# Reviewing mutations in a RimM minibinder

The starting design is a helical minibinder of 77 residues, set against helical and strand surfaces of RimM, a ribosome maturation factor from Gammaproteobacteria. All structures here are computed, and every binding outcome is judged from those models, with nothing measured.

Target sequence: MLKKHLLKKHQPKKLLLRKLLLRKHLLKKLNQKKRKISNINNIPVAKFGKTHGLKGEIKVISYCDPLENILTFSNFFLEDKSPLKIRFVSTSKSFIAKIESIDSIEDAKAFVNKEIFVPIEEIRQDDDAIYWNDLIGCDVIDQNSKLLGKIYKLENHGASDLIFIKTNQEDIIIPLEDQFLGKFDIEANVLNVNWE

Starting binder sequence: MSADELLERALEEVLEELARVEGDEERRDELIREFLVEHVGGDPEIREAFKRRMRERRKRGPPRNPMEFIRGLDRER

Structure prediction before any mutation:
């Protein structure tokens, strides 16, 4: 997901996207008792470029980081919330899409420069996703219910992120990997780990 | 053939291609991108199977994105 990139404090657009993702979680709780909310929280993820070929294909300029994340989305919309049924059809170095029922260059021209939106739910792939900002300040408890300390920073060191835990003695450094991770309880501010 | 079986076969194929391309990270990324466009971007059932595979890597943490998922599979071979 966007965890590490969203923690870079020098890019306001990425910070805004993280805030939108957190807002989605709150809206999900509000909607448990209500009608399904459709298209209320769509966000732009790309725009259409120039037409491609004579059979209605069209270039897609991804806003995603990395660009290829756009390939994982399923529910696309225009800004006016009109649904788009598209699939990607080219293996070239740019993304080329086919819009359902758009089979001529003339019809594809109507889409040039229009932005492409997805529901914010497609940006969050897992409700259990762990964000760096949510971890800082949390207590860390091992598999024996022993309090190890508090998380005070995270750093990326190549293959995995490292969590730094402040203790009364020496700091503990634990890689953020499956073999060490247990349940994260955001309401209690507790990260459970398996650490020996 | 199910989407899971089709995905598994396509993954085996791209991983074999990656094994034959040494020291050229640009070409390796192109191969991964071509796989993603063809199978994940082009077929909704394969896309959902692919996303399930990404989520199910609990022992190593979910991969950050589809490019890193494939790179991870390649490193493990």
């Amino acid at each position: 997901m966007l965890k590490k990139h969203l923690l870079k404090k020098h890019q306001p657009k990425k910070l805004l996207l993280r805030k939108l993702l957190l807002r989605k979680h709150l809206l999900k709780k509000l909607n448990q008792k209500k009608r399904k909310i459709s298209n209320i929280n769509n966000i732009p993820v790309a725009k259409f470029g120039k037409t491609h070929g004579l059979k209605g294909e069209i270039k897609v300029i991804s806003y995603c980081d990395p660009l290829e994340n756009i390939l994982t989305f399923s529910n696309f919309f225009l800004e006016d919330k009109s649904p788009l049924k598209i699939r990607f059809v080219s293996t070239s170095k740019s993304f080329i899409a086919k819009i359902e029922s758009i089979d001529s260059i003339e019809d594809a021209k109507a889409f040039v420069n229009k932005e492409i939106f997805v529901p914010i739910e497609e940006i969050r792939q897992d409700d259990d996703a762990i964000y760096w900002n949510d971890l800082i300040g949390c207590d860390v408890i091992d598999q024996n219910s022993k309090l190890l300390g508090k998380i005070y920073k995270l750093e990326n060191h190549g293959a995995s992120d490292l969590i730094f835990i402040k203790t009364n003695q020496e700091d503990i450094i634990i890689p953020l990997e499956d073999q060490f991770l247990g349940k994260f309880d955001i309401e209690a501010n507790v990260l459970n780990v398996n650490w020996e | 053939m199910s989407a899971d079986e089709l995905l598994e076969r396509a993954l085996e194929e791209v991983l074999e291609e990656l094994a034959r391309v040494e020291g050229d990270e640009e070409r390796r990324d192109e191969l991964i991108r071509e796989f993603l466009v063809e199978h994940v971007g082009g077929d909704p059932e394969i896309r959902e199977a692919f996303k399930r595979r990404m989520r199910e890597r609990r022992k190593r943490g979910p991969p950050r994105n589809p490019m890193e998922f494939i790179r991870g599979l390649d490193r493990e071979r």

On the binder's second helix, R33 forms a salt bridge with target E68, L36 packs against that same glutamate, and V40 rests on target T72. Binder V37 sits among target L71, F88, S90 and F95, while binder G41 makes a backbone-to-backbone hydrogen bond with F88.

The third helix supplies polar contacts: binder R47 and K51 hydrogen bond to the backbones of target L71 and T72, respectively, and binder R47 and E48 both bond to target S74. Further along, binder N65 meets target P66, and the fourth helix places binder P66 against target E68, N69 and T72, with binder M67 also touching E68. Both chains have a P66 and an E68. Mutations always refer to the binder, and each step is compared with the current lead, initially this design.

## 1. R47M

R47M, in the third helix, is predicted to be strongly deleterious. The arginine packs against target T72 and hydrogen bonds to S74 and the backbone of L71. With methionine, no reliable binding pose emerges. Methionine keeps a long, flexible chain but cannot donate side-chain hydrogen bonds, which suggests that packing alone is insufficient here.

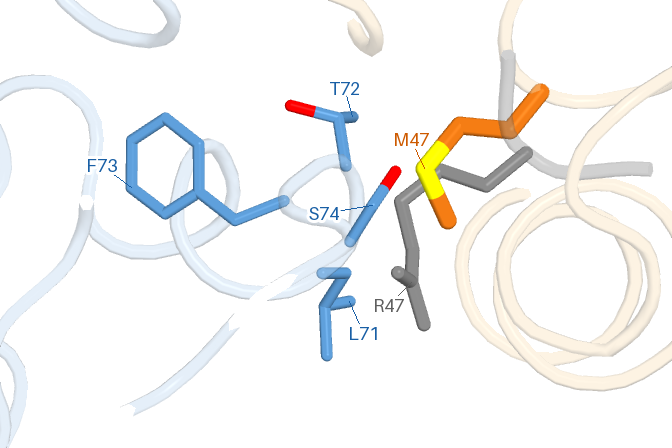
R47M beside target L71, T72, F73 and S74, with the old side chain in gray, the new one in orange and target residues in blue. Only one of the repeated predictions is pictured each time, with dashes for its possible hydrogen bonds; the text counts only contacts that most of the models share.

## 2. P66Y

A large reduction in affinity is expected from P66Y, in the fourth helix. The proline nestles against target E68, N69 and T72, whereas the tyrosine variant cannot be placed with confidence. A bulky aromatic group may fit poorly where the compact ring sat, and the backbone also loses proline's rigidity.

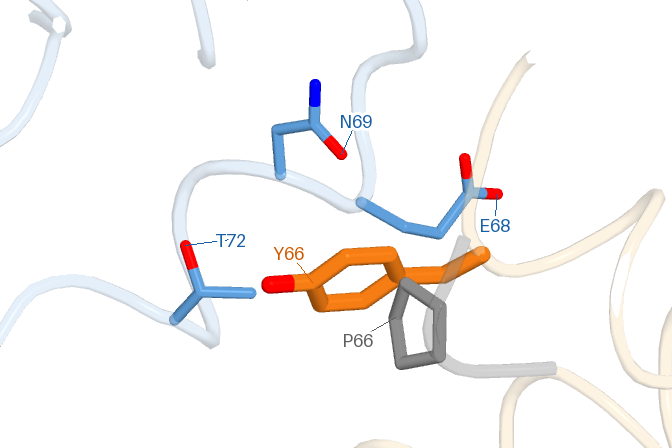
P66Y with target E68, N69 and T72.

## 3. G41Y

G41Y, in the second helix, is expected to reduce affinity sharply. Glycine hydrogen bonds to the backbone of target F88, on a strand, and the variant yields no dependable complex. Such pairing needs the main chains to come close, and a tyrosine side chain probably obstructs that approach. The starting design remains the current lead.

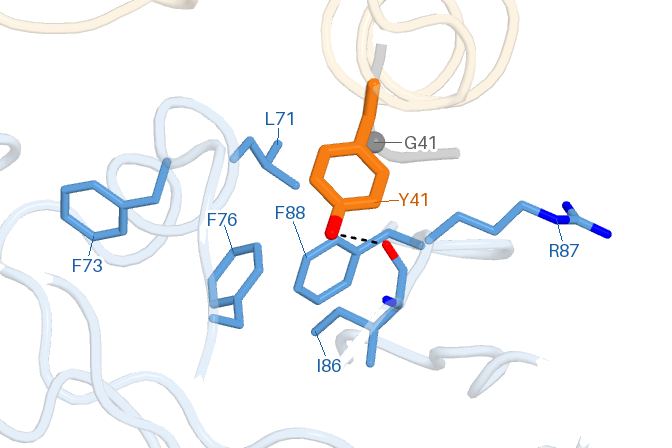
G41Y among target L71, F73, F76, I86, R87 and F88.

## 4. K59E

Reversing a loop charge with K59E is predicted to be beneficial. The lysine only grazes target D178, and the glutamate only grazes target I130. The pose shifts, and binder E48 loses its hydrogen bond to target S74. These contacts do not explain the gain, although removing a positive charge from a loop rich in basic residues might contribute. K59E is carried forward.

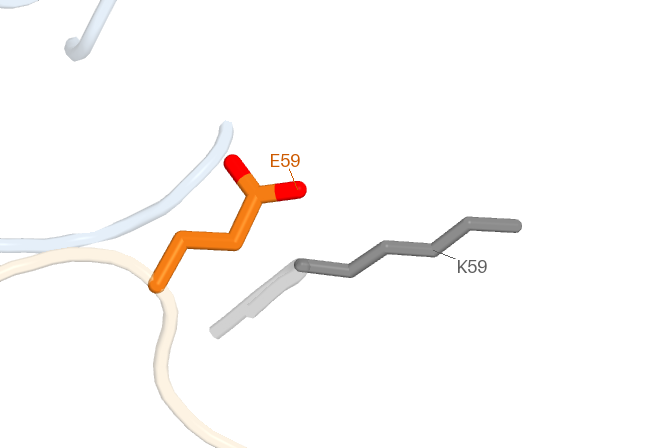
K59E, with the old binder laid onto the new pose and no target residue near enough to draw.

## 5. R47F

With R47F, the third helix takes a mutation predicted to be highly deleterious. In the current lead, arginine still lies on target T72 and bonds to S74 and the L71 backbone; phenylalanine leaves the binding pose uncertain. Flexible and aromatic hydrophobes have now both fared badly here, pointing to a need for arginine's hydrogen-bonding tip.

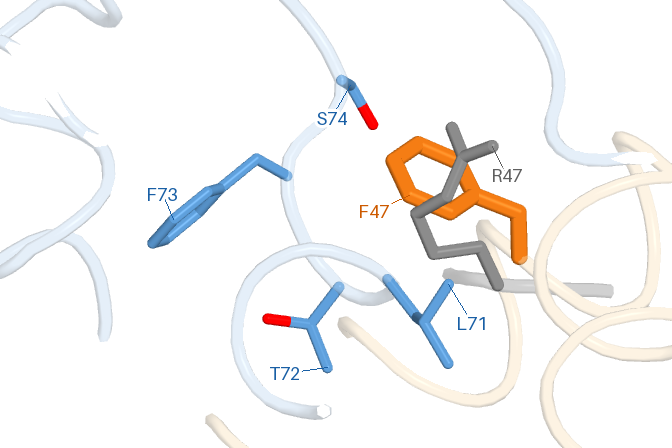
R47F near target L71, T72, F73 and S74, with the variant laid onto the earlier design's pose.

## 6. P62Y

The loop mutation P62Y is expected to enhance affinity. Proline just brushes target W132, and tyrosine makes no consistent contact with the target. The pose moves, and binder P66 stops packing against target T72. No new contact accounts for the improvement, so an indirect effect on loop shape is only a possibility. P62Y joins K59E in the current lead.

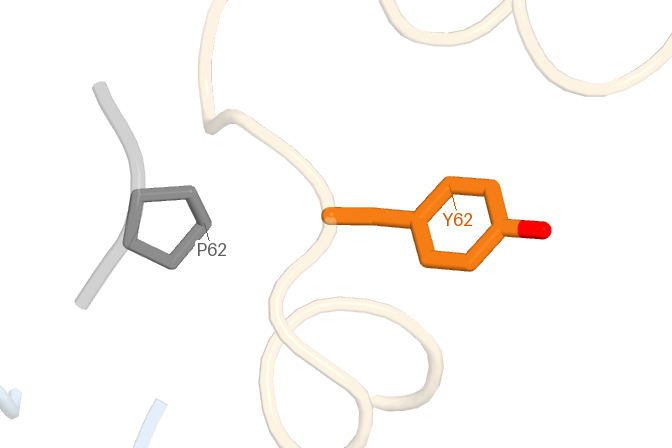
P62Y, with the old binder laid onto the new pose and no target residue within drawing range.

## 7. E59L

E59L, in the same loop, is predicted to be neutral. Neither side chain holds a steady target contact, though the pose shifts. Since leucine does about as well as glutamate, the earlier gain may owe more to removing lysine than to adding a negative charge. The current lead keeps E59.

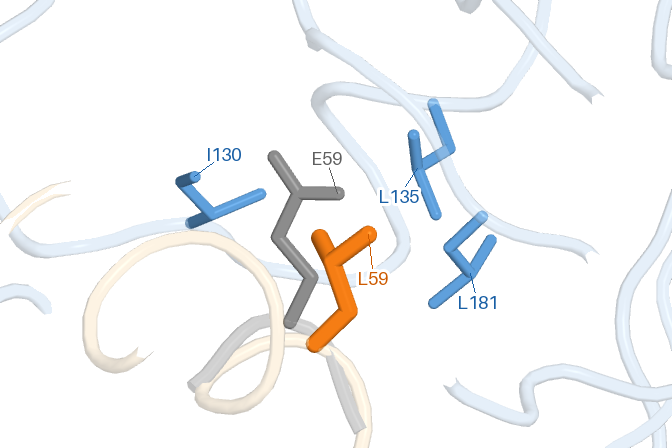
E59L with target I130, L135 and L181, the old binder laid onto the new pose.

## 8. G42D

Affinity is expected to fall substantially with G42D, in the second helix. The glycine lightly touches target R87 and F88, and the aspartate forms a salt bridge with R87. However, the pose shifts and binder G41 loses its backbone hydrogen bond to F88. Binder V37 also comes away from target F95, and binder R33 from target T91, a contact present in the current lead. The new charge pair appears to cost more than it returns by disturbing the helix's fit against the strands.

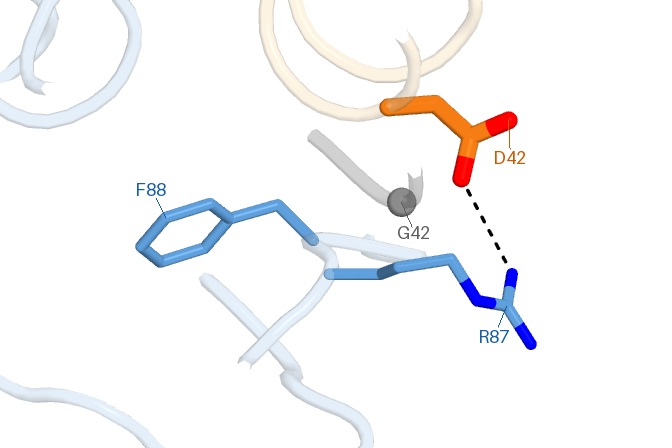
G42D next to target R87 and F88.

## 9. M67V and E68D

Together, M67V and E68D in the fourth helix are predicted to be beneficial. Valine packs against target E68 as methionine did, while the binder's own residue 68 has no steady target contact as either glutamate or aspartate. Binder P66 regains its packing against target T72. The shorter side chains may let this helix settle better, but neither mutation is tested alone, so the credit cannot be divided. Both enter the current lead.

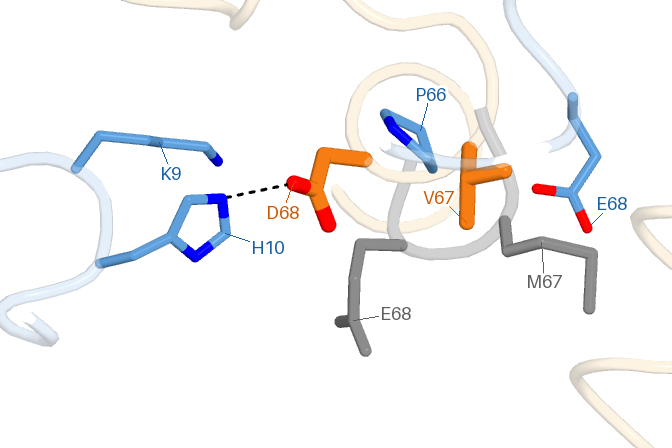
M67V and E68D with target K9, H10, P66 and E68.

## 10. F69Y

The prediction for F69Y, also in the fourth helix, is neutral. Neither aromatic residue engages the target consistently, so the added hydroxyl apparently has little to offer the interface. The current lead retains phenylalanine.

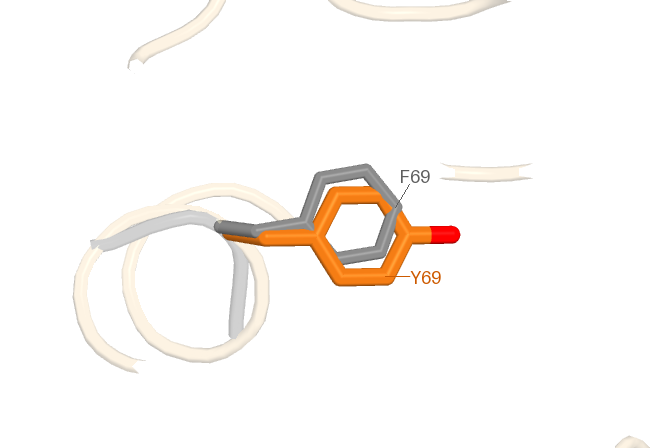
F69Y, with the old binder laid onto the new pose and no target residue close enough to show.

## 11. N65M

N65M, in the loop just before the fourth helix, is expected to reduce affinity markedly. Methionine packs against target P66 as asparagine does, but the pose changes. Binder V40 gains packing with target L71, and binder R64 gains a hydrogen bond to the backbone of target D128. Meanwhile, binder K51 loses its packing on target T72, and binder P66 separates from target E68 and N69.

Asparagine often caps the start of a helix, and it may help position the neighboring proline here. Keeping the local contact does not seem to be enough when the surrounding ones move.

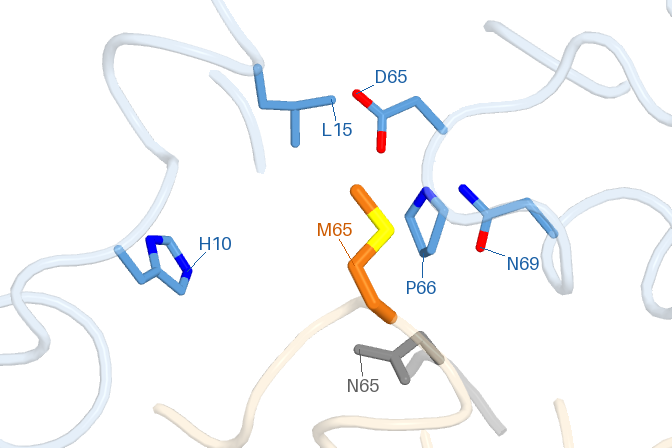
N65M with target H10, L15, D65, P66 and N69.

## 12. L36H

In the second helix, L36H is predicted to be severely deleterious. Leucine packs against target E68, and the histidine variant finds no convincing pose. Although histidine can in principle hydrogen bond to glutamate, its flat, polar ring is probably a poor substitute for leucine's nonpolar packing.

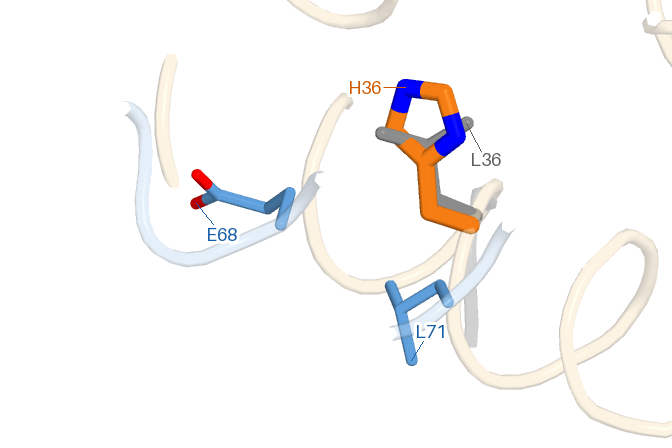
L36H beside target E68 and L71, with the variant laid onto the earlier design's pose.

## 13. L36P and V40K

Combining L36P and V40K in the second helix is expected to reduce affinity greatly. The original leucine and valine rest on target E68 and T72, respectively, and the double mutant has no trustworthy placement. Proline could break the helix, while lysine brings a long, charged chain to a compact packing site. Either or both could be responsible.

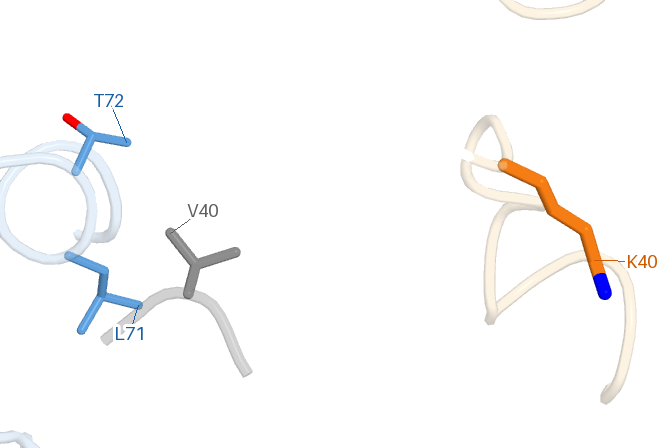
V40K beside target L71 and T72, with the variant laid onto the earlier design's pose.

## 14. E34Q

E34Q, on the second helix, is predicted to be neutral. Glutamate and glutamine both merely skim target T91, suggesting that the charge matters little at this edge of the interface. The current lead keeps E34.

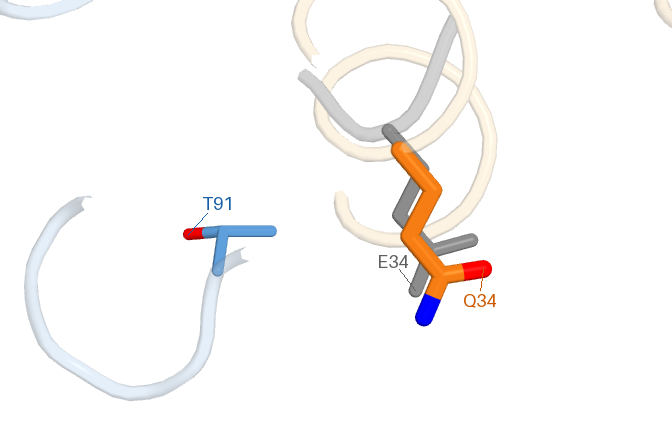
E34Q near target T91.

## 15. P66L and D68Y

The fourth-helix pair P66L and D68Y is predicted to be strongly deleterious. In the current lead, binder P66 packs against target E68, N69 and T72, while binder D68 has no lasting target contact. The variant's pose cannot be modelled confidently. Loss of the proline is a plausible cause, given the P66Y result, but a contribution from D68Y cannot be excluded.

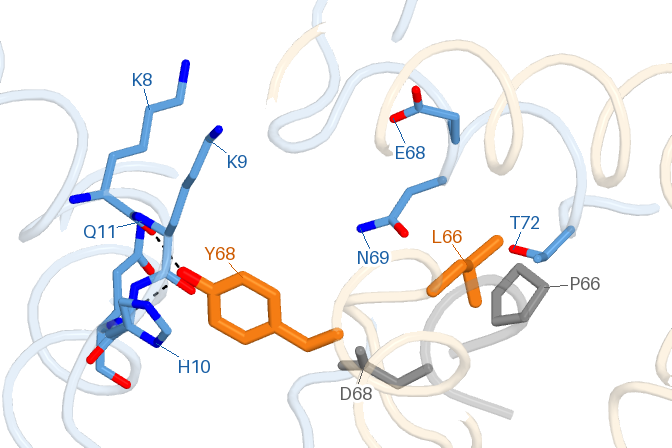
P66L and D68Y with target K8, K9, H10, Q11, E68, N69 and T72.

## The resulting design

The best design comes from step 9 and carries K59E, P62Y, M67V and E68D. Its modelled interface is confident, and its affinity is expected to be greatly enhanced over the start.

Final binder sequence: MSADELLERALEEVLEELARVEGDEERRDELIREFLVEHVGGDPEIREAFKRRMRERRERGYPRNPVDFIRGLDRER

Most starting contacts persist, apart from the bond between binder E48 and target S74. In addition, binder R33 now packs against target T91 and F95, V37 reaches target V89 and T91, and R64 rests on target D128.

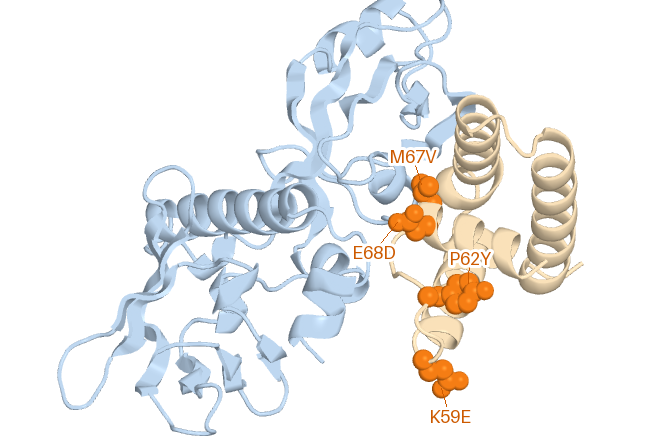
The whole final complex, with the target in pale blue, the binder in pale orange and side chains that differ from the start as orange spheres.

## What RimM wants from a binder

Against the target helix bearing E68, L71 and T72, the predictions favor arginine at binder position 47 for hydrogen bonding, leucine at 36 for packing, and compact proline at 66 preceded by asparagine at 65. Against the target strand, they favor glycines at binder positions 41 and 42, which appear to allow backbone pairing with F88. Binder R33, V37, V40 and K51 complete the modelled interface with a salt bridge, aliphatic packing and a hydrogen bond, though none is tested alone.

The predicted gains come from the periphery: glutamate at binder position 59, where leucine does about as well, tyrosine at 62, and V67 together with D68. Positions 34 and 69 tolerate the conservative changes tried. The predictions argue against hydrophobic replacements for binder R47 or N65, a polar ring at 36, bulky side chains at 41 or 66, and a salt bridge from position 42 that comes at the expense of the backbone bond to target F88.